Biochemist: The target is a LIM zinc-binding domain-containing protein from Scylla olivacea.

Its sequence is: MRPGQHMILKLQSAGRGPFVSALGKTWCPDHFVCSTGSCRKALIDMGFVEEQGALHCEDCYEKYLAPICGKCDKRVKGDCLNAVGKQFHPECFCCAYCGKIFGSGAFYLEDGLPYCEADWNDLFTTKCVGCGFPIEAGDRWVEALNNNYHSQCFKCSKCHKNLEGQSFFAKGGKPFCKAHAQRGL

The starting minibinder is: QQEEEDDEEYRARTNEEFEEVRERLRQFLRMLRRFVERHRQIPGRARQQALAQIRILERALERAQGSQQFRRLYRAMMRLFAMIRRMVRQ

Folding the sequences together gives this model.
Amino acid sequence: MRPGQHMILKLQSAGRGPFVSALGKTWCPDHFVCSTGSCRKALIDMGFVEEQGALHCEDCYEKYLAPICGKCDKRVKGDCLNAVGKQFHPECFCCAYCGKIFGSGAFYLEDGLPYCEADWNDLFTTKCVGCGFPIEAGDRWVEALNNNYHSQCFKCSKCHKNLEGQSFFAKGGKPFCKAHAQRGL
Amino acid sequence: QQEEEDDEEYRARTNEEFEEVRERLRQFLRMLRRFVERHRQIPGRARQQALAQIRILERALERAQGSQQFRRLYRAMMRLFAMIRRMVRQ
Repeated sequence: MRPGQHMILKLQSAGRGPFVSALGKTWCPDHFVCSTGSCRKALIDMGFVEEQGALHCEDCYEKYLAPICGKCDKRVKGDCLNAVGKQFHPECFCCAYCGKIFGSGAFYLEDGLPYCEADWNDLFTTKCVGCGFPIEAGDRWVEALNNNYHSQCFKCSKCHKNLEGQSFFAKGGKPFCKAHAQRGL
Repeated sequence: QQEEEDDEEYRARTNEEFEEVRERLRQFLRMLRRFVERHRQIPGRARQQALAQIRILERALERAQGSQQFRRLYRAMMRLFAMIRRMVRQ
């Protein structure tokens, strides 16, 4: 998540002379105006936005220049976050499932929506107990003892013989082939 | 369960055996969607939030690759249903 800014500027002590000093330039008052379309509003006594040398009054900024929030589709008029190529209100950049605001924390993307780590893991991920890597679409996997394994990773805990399609025994929640099953653990 | 389970003989369940579970959960989500759509008393914002969560669970279900993931999704669907029922009562 990266913060973004759209700065409202105000003139300070520029009102004494017949000219306006702003943005490293000297302006006559008739030219220190909003350049958005045909607005031409005088900017001497109000806040304005500068963008690439062009001046815009606050009203035009809010109507035409303020970014559109990627969640609520309303313009972001104050604090603005830049994330995933879009702009957001700070309260709108949150987990798509639980609504937790990320702040400076990590987030995960799925199908263009952001998720907190807990929800992303709960919703979109299963890890193989044998190898620790995710089980992906198209993988063959088995369920044993409430755990998930890639089929090729489902092995006896002692001798590492593959147990796919075979009977096995449990000891301490771990699978064993018949030869290595033993009471008393 | 405890140490005597060490004498029990088990067989692993394959991912193909879970495709029927996926279809049943898919049908449950269709029921939840219909329930939300049928109950017009639910306020518009709450309705849209419920439909958004249903959509997220649909995406997760189609990608699910593990029995624990199916169980987590089922629990999430039940929590969502409980929340939706409370919206209708209010």

Structural biologist: All the structures and binding effects here are computed predictions, with nothing measured at the bench.

Biochemist: The binder's loop residue Gln65 lies against the target's Ile135, Glu136 and Ala137 and hydrogen-bonds to Trp141. What does Q65V do?

Structural biologist: It outperforms the start in silico and becomes the working design. Val65 nestles among the target's Thr126, Ile135, Trp141 and Asn148. A compact nonpolar side chain probably suits the isoleucine and indole surfaces better than a flexible amide does.

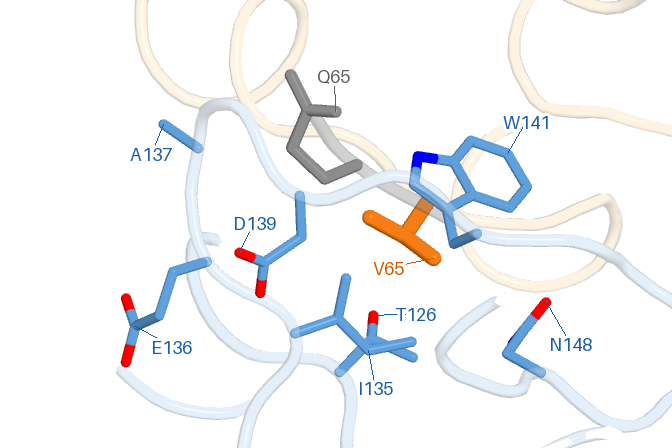
Q65V is shown with the old side chain gray, the new one orange, and target residues including Thr126, Ile135, Trp141 and Asn148 blue. Only one of the repeated predictions is pictured each time, with dashes for its possible hydrogen bonds; the description keeps to bonds found in a majority of the models.

Biochemist: What about E9S? The binder's Glu9 hydrogen-bonds to the target's Ser167 and touches Phe169.

Structural biologist: The prediction hardly moves, so Glu9 stays. Serine keeps the Phe169 contact but loses Ser167, suggesting that this hydrogen bond is dispensable.

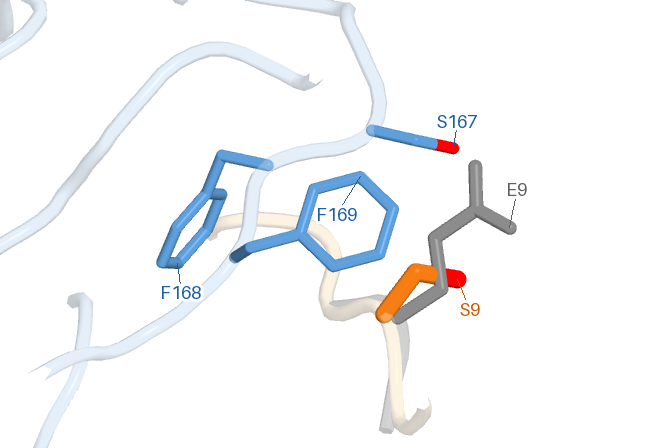
E9S is shown beside target Ser167, Phe168 and Phe169.

Biochemist: In R22L+R55E, binder Arg22 only grazes target Trp141, and binder Arg55 has no consistent partner. How does that fare?

Structural biologist: It underperforms the working design in silico. Neither new residue makes a lasting target contact, so the contacts don't explain the drop. Altered charge may matter, but neither mutation can be singled out.

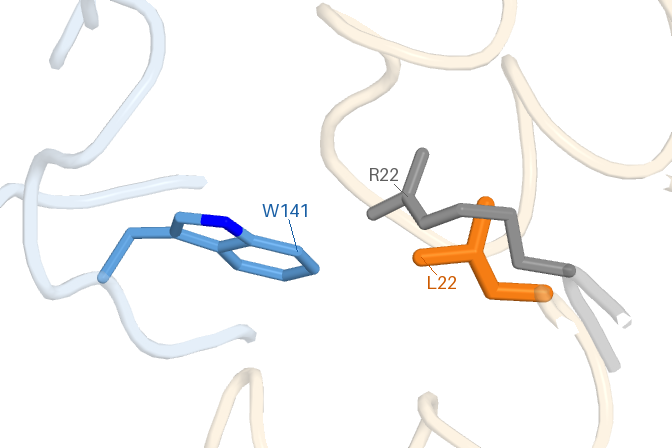
R22L is shown with target Trp141.

Biochemist: And E9K, reversing the binder's charge beside target Ser167 and Phe169?

Structural biologist: That comes out level and is set aside. Like serine, lysine retains only Phe169, so charge seems unimportant here.

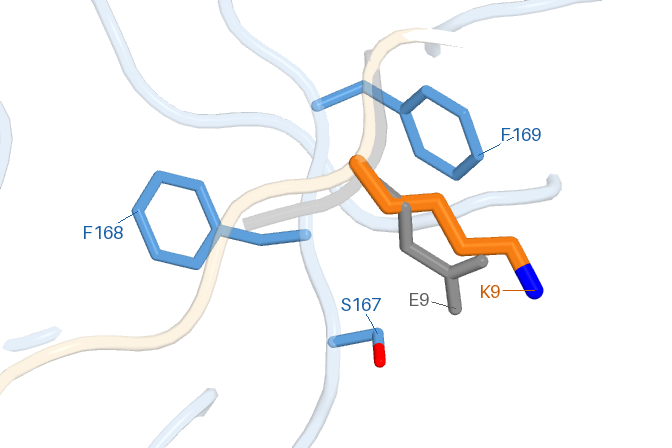
E9K is shown near target Ser167, Phe168 and Phe169.

Biochemist: The binder's Asn15 rests against target Trp141 and hydrogen-bonds to its backbone, while binder Ser67 hydrogen-bonds to target Glu143. What happens with N15R+S67A?

Structural biologist: In silico, this mutant underperforms by a wide margin. Arg15 keeps the main-chain pairing with Trp141, but its side chain bonds instead to the backbone of target Gly138 and Asp139. Ala67 touches Glu143 without hydrogen bonding. Losing short, well-placed polar groups is a plausible cause, though either mutation could be responsible.

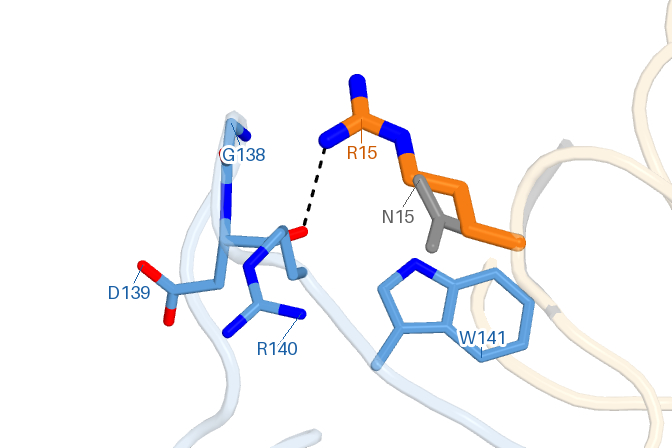
N15R is shown with target Gly138, Asp139, Arg140 and Trp141.

Biochemist: Near the binder's N-terminus, Glu5 brushes target Gly172, and Glu8 skims target Phe168 and Phe169. What does E5L+E8L give?

Structural biologist: It roughly matches the working design, which stands. Leu5 meets the target's Lys171 and Ala181, and binder Asp6 pairs with the backbone of target Ala170, while Leu8 stays peripheral. Contacts from this probably mobile tail may be worth little.

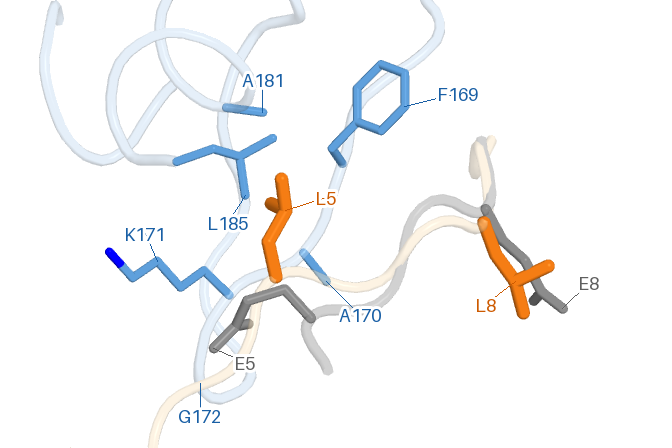
E5L+E8L is shown with target residues including Phe169, Ala170, Lys171 and Ala181.

Biochemist: Suppose those lightly engaged glutamates become positive, with E5K+E8R?

Structural biologist: The computed result is a tie, and neither is kept. Lys5 has no settled partner, and Arg8 only skims the same target phenylalanines, apparently too loosely for charge to count.

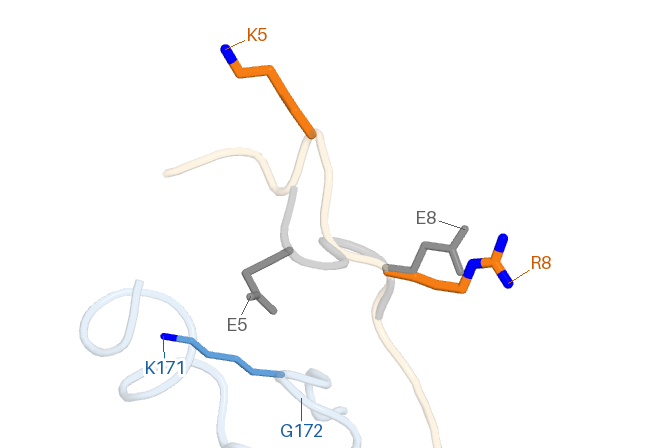
E5K+E8R is shown with target Lys171 and Gly172.

Biochemist: And E5Q+E8K, at the same fringe positions?

Structural biologist: Again there is no real predicted difference, so the glutamates remain. Gln5 finds no stable contact and Lys8 stays marginal. These positions seem to tolerate nonpolar, polar and charged side chains.

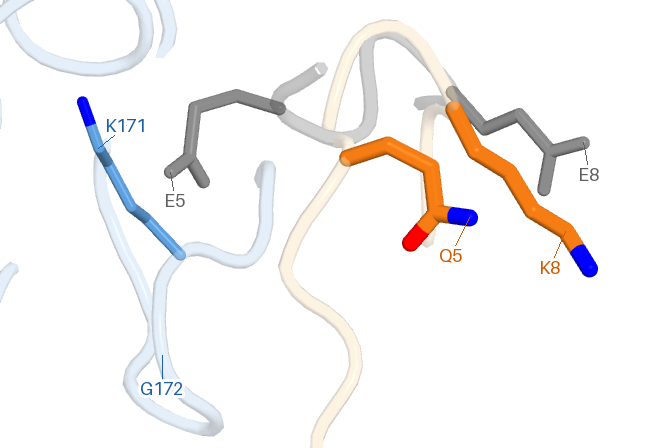
E5Q+E8K is shown near target Lys171 and Gly172.

Biochemist: The binder's Arg13 pairs backbone to backbone with target Glu143. How does R13Q do?

Structural biologist: It underperforms in silico, and Arg13 is retained. Glutamine preserves the pairing, so that contact doesn't account for the loss. Arginine forms a salt bridge with Glu143 in the starting model, which hints that its charge helps, although that bridge isn't evident in the working design.

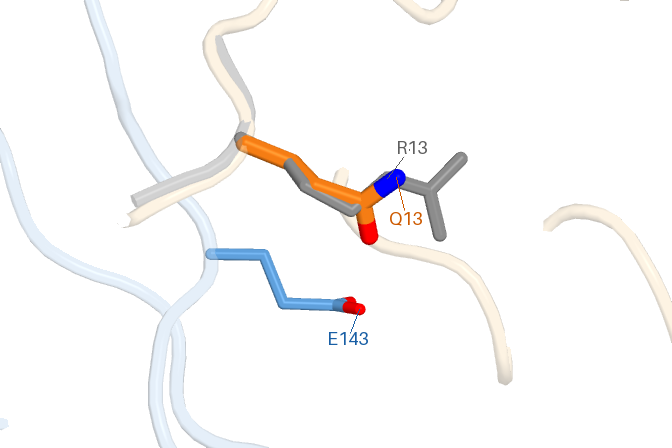
R13Q is shown beside target Glu143.

Biochemist: On the binder's second helix, Gln53 touches target Tyr97 and hydrogen-bonds to its backbone. What about Q53L?

Structural biologist: The two are about even, so Gln53 stays. Leucine gives up the hydrogen bond but still lies against Tyr97, where nonpolar contact may compensate.

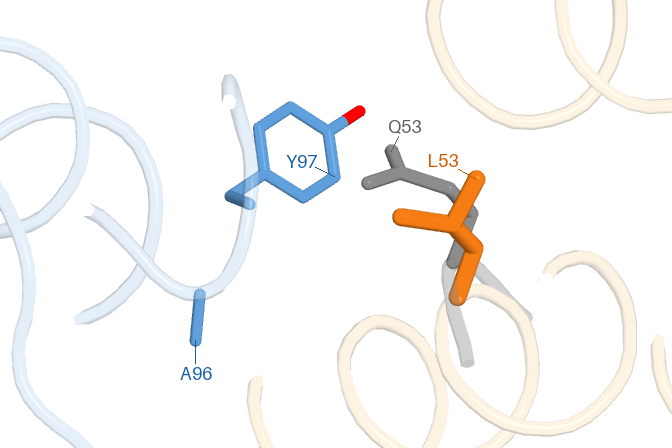
Q53L is shown with target Ala96 and Tyr97.

Biochemist: Binder Gln48 has no regular target contact, and Arg72, on the third helix, just reaches target Asp122. What comes of Q48R+R72K?

Structural biologist: This pair outperforms the working design in silico, and both mutations carry forward. Lys72 settles against Asp122 in a salt bridge, while Arg48 remains unengaged. Elsewhere, binder Arg11 gains a hydrogen bond to target Gly165, while binder Arg59 and Gln69 lose polar links to target Asp111 and Thr126, respectively. The new salt bridge is an appealing explanation, but no mutant separates the two changes.

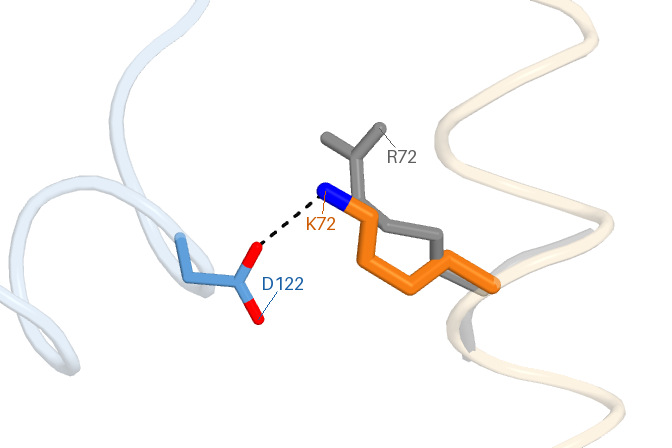
R72K is shown beside target Asp122.

Biochemist: The binder's Ile56, in the second helix, sits against target Ala96, Tyr97 and Tyr115. What does I56T do?

Structural biologist: It underperforms the new working design in silico and is dropped. Thr56 leaves those residues, hydrogen-bonding to target Asp111 and touching Phe124. Binder Gln53 also loses target Tyr97, while binder Arg45 gains a salt bridge to target Asp73. The helix seems to shift, probably because a smaller, polar residue fits that aromatic patch poorly.

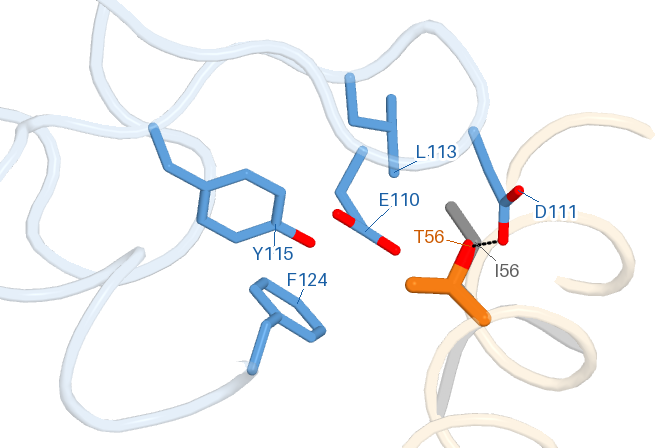
I56T is shown with the old binder overlaid on the new pose, near target Glu110, Asp111, Leu113, Tyr115 and Phe124.

Biochemist: How about E9S+Q69K? Binder Glu9 contacts target Ser167 and Phe169, and binder Gln69 hydrogen-bonds to the backbone of target Asp122 and Leu123.

Structural biologist: It performs on a par with the working design and isn't adopted. Ser9 again keeps only Phe169. Lys69 bonds to the backbone of target Asp122 and Thr125, and to Thr126, which looks like an even exchange of polar contacts.

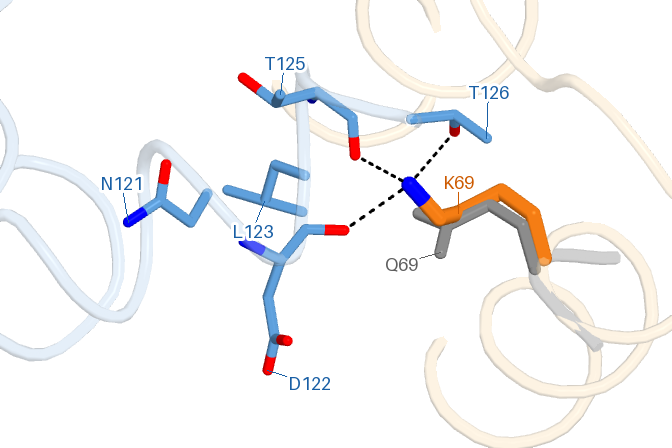
Q69K is shown with target Asn121, Asp122, Leu123, Thr125 and Thr126.

Biochemist: And E8G+Q69K, replacing that same glutamine along with the glutamate that skims target Phe168 and Phe169?

Structural biologist: Another draw in silico leaves the working design in place. Gly8 remains at the fringe, and Lys69 again reaches the backbone of target Asp122 and Thr125. Either glutamine or lysine can apparently serve as the donor here.

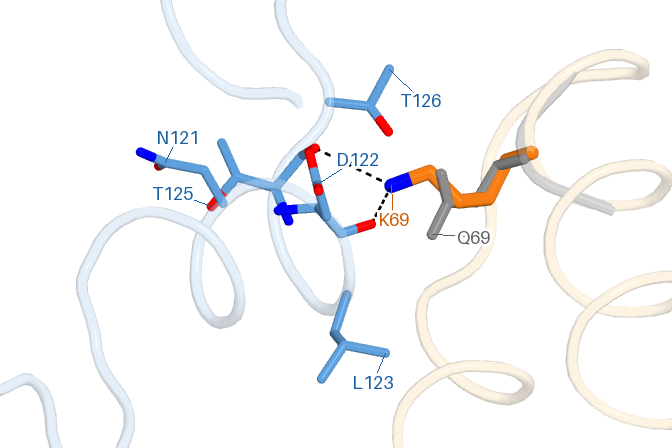
Q69K is shown near target residues including Asp122, Leu123 and Thr125.

Biochemist: Binder Asp7 forms a salt bridge with target Arg183, and binder Ala76 lightly brushes target Tyr97. What is the outcome of D7N+A76K?

Structural biologist: Predicted binding is essentially unchanged, so neither is kept. Asn7 loses the bridge, while Lys76 lies against target Tyr97 and Leu123 and forms salt bridges with Asp119 and Asp122. Gain and loss may cancel, or both may matter little.

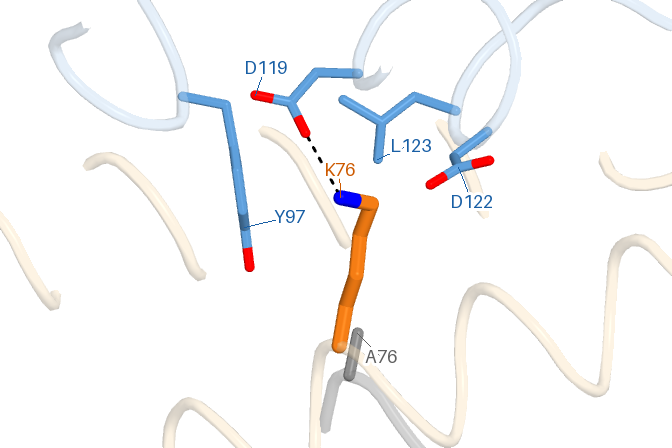
A76K is shown with target Tyr97, Asp119, Asp122 and Leu123.

Biochemist: Which design is best overall?

Structural biologist: The one carrying Q48R+Q65V+R72K, which far outperforms the start in silico and has a confidently predicted interface.

Its sequence is: QQEEEDDEEYRARTNEEFEEVRERLRQFLRMLRRFVERHRQIPGRARRQALAQIRILERALERAVGSQQFRKLYRAMMRLFAMIRRMVRQ

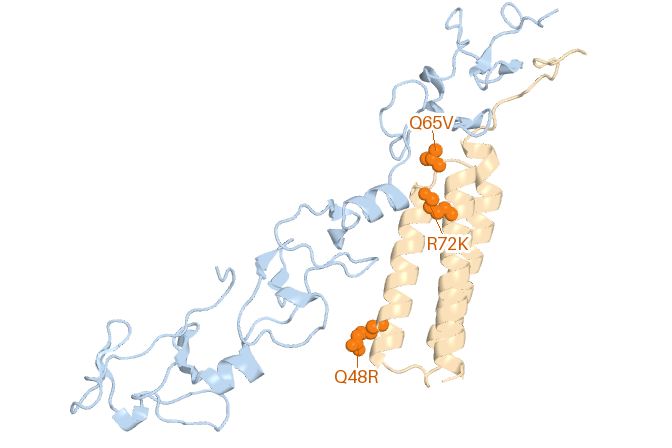
The final complex is shown with the target pale blue, the binder pale orange, and the side chains of Q48R+Q65V+R72K as orange spheres.

Biochemist: So what does this target want from a binder?

Structural biologist: The predictions favor nonpolar side chains at two binder positions, each supported by a single mutation: a compact valine at 65, against target Ile135 and Trp141, and isoleucine at 56, against target Ala96, Tyr97 and Tyr115.

They also favor an extended binder segment in which Tyr10, Arg13 and Asn15 pair with the backbone of target Phe168, Glu143 and Trp141, respectively. Arginine is preferred over glutamine at 13. On the weaker evidence of paired mutations, the binder does best with small hydrogen-bonding residues at 15 and 67, and with Lys72 facing target Asp122, accompanied by Arg48.

The changes to avoid, as modelled, are a small polar residue at 56, glutamine at 13, and the combinations N15R+S67A and R22L+R55E. Binder positions 5, 8, 9, 53 and 69 accept the substitutions tried without benefit, so an extra contact alone is no reason to expect tighter binding.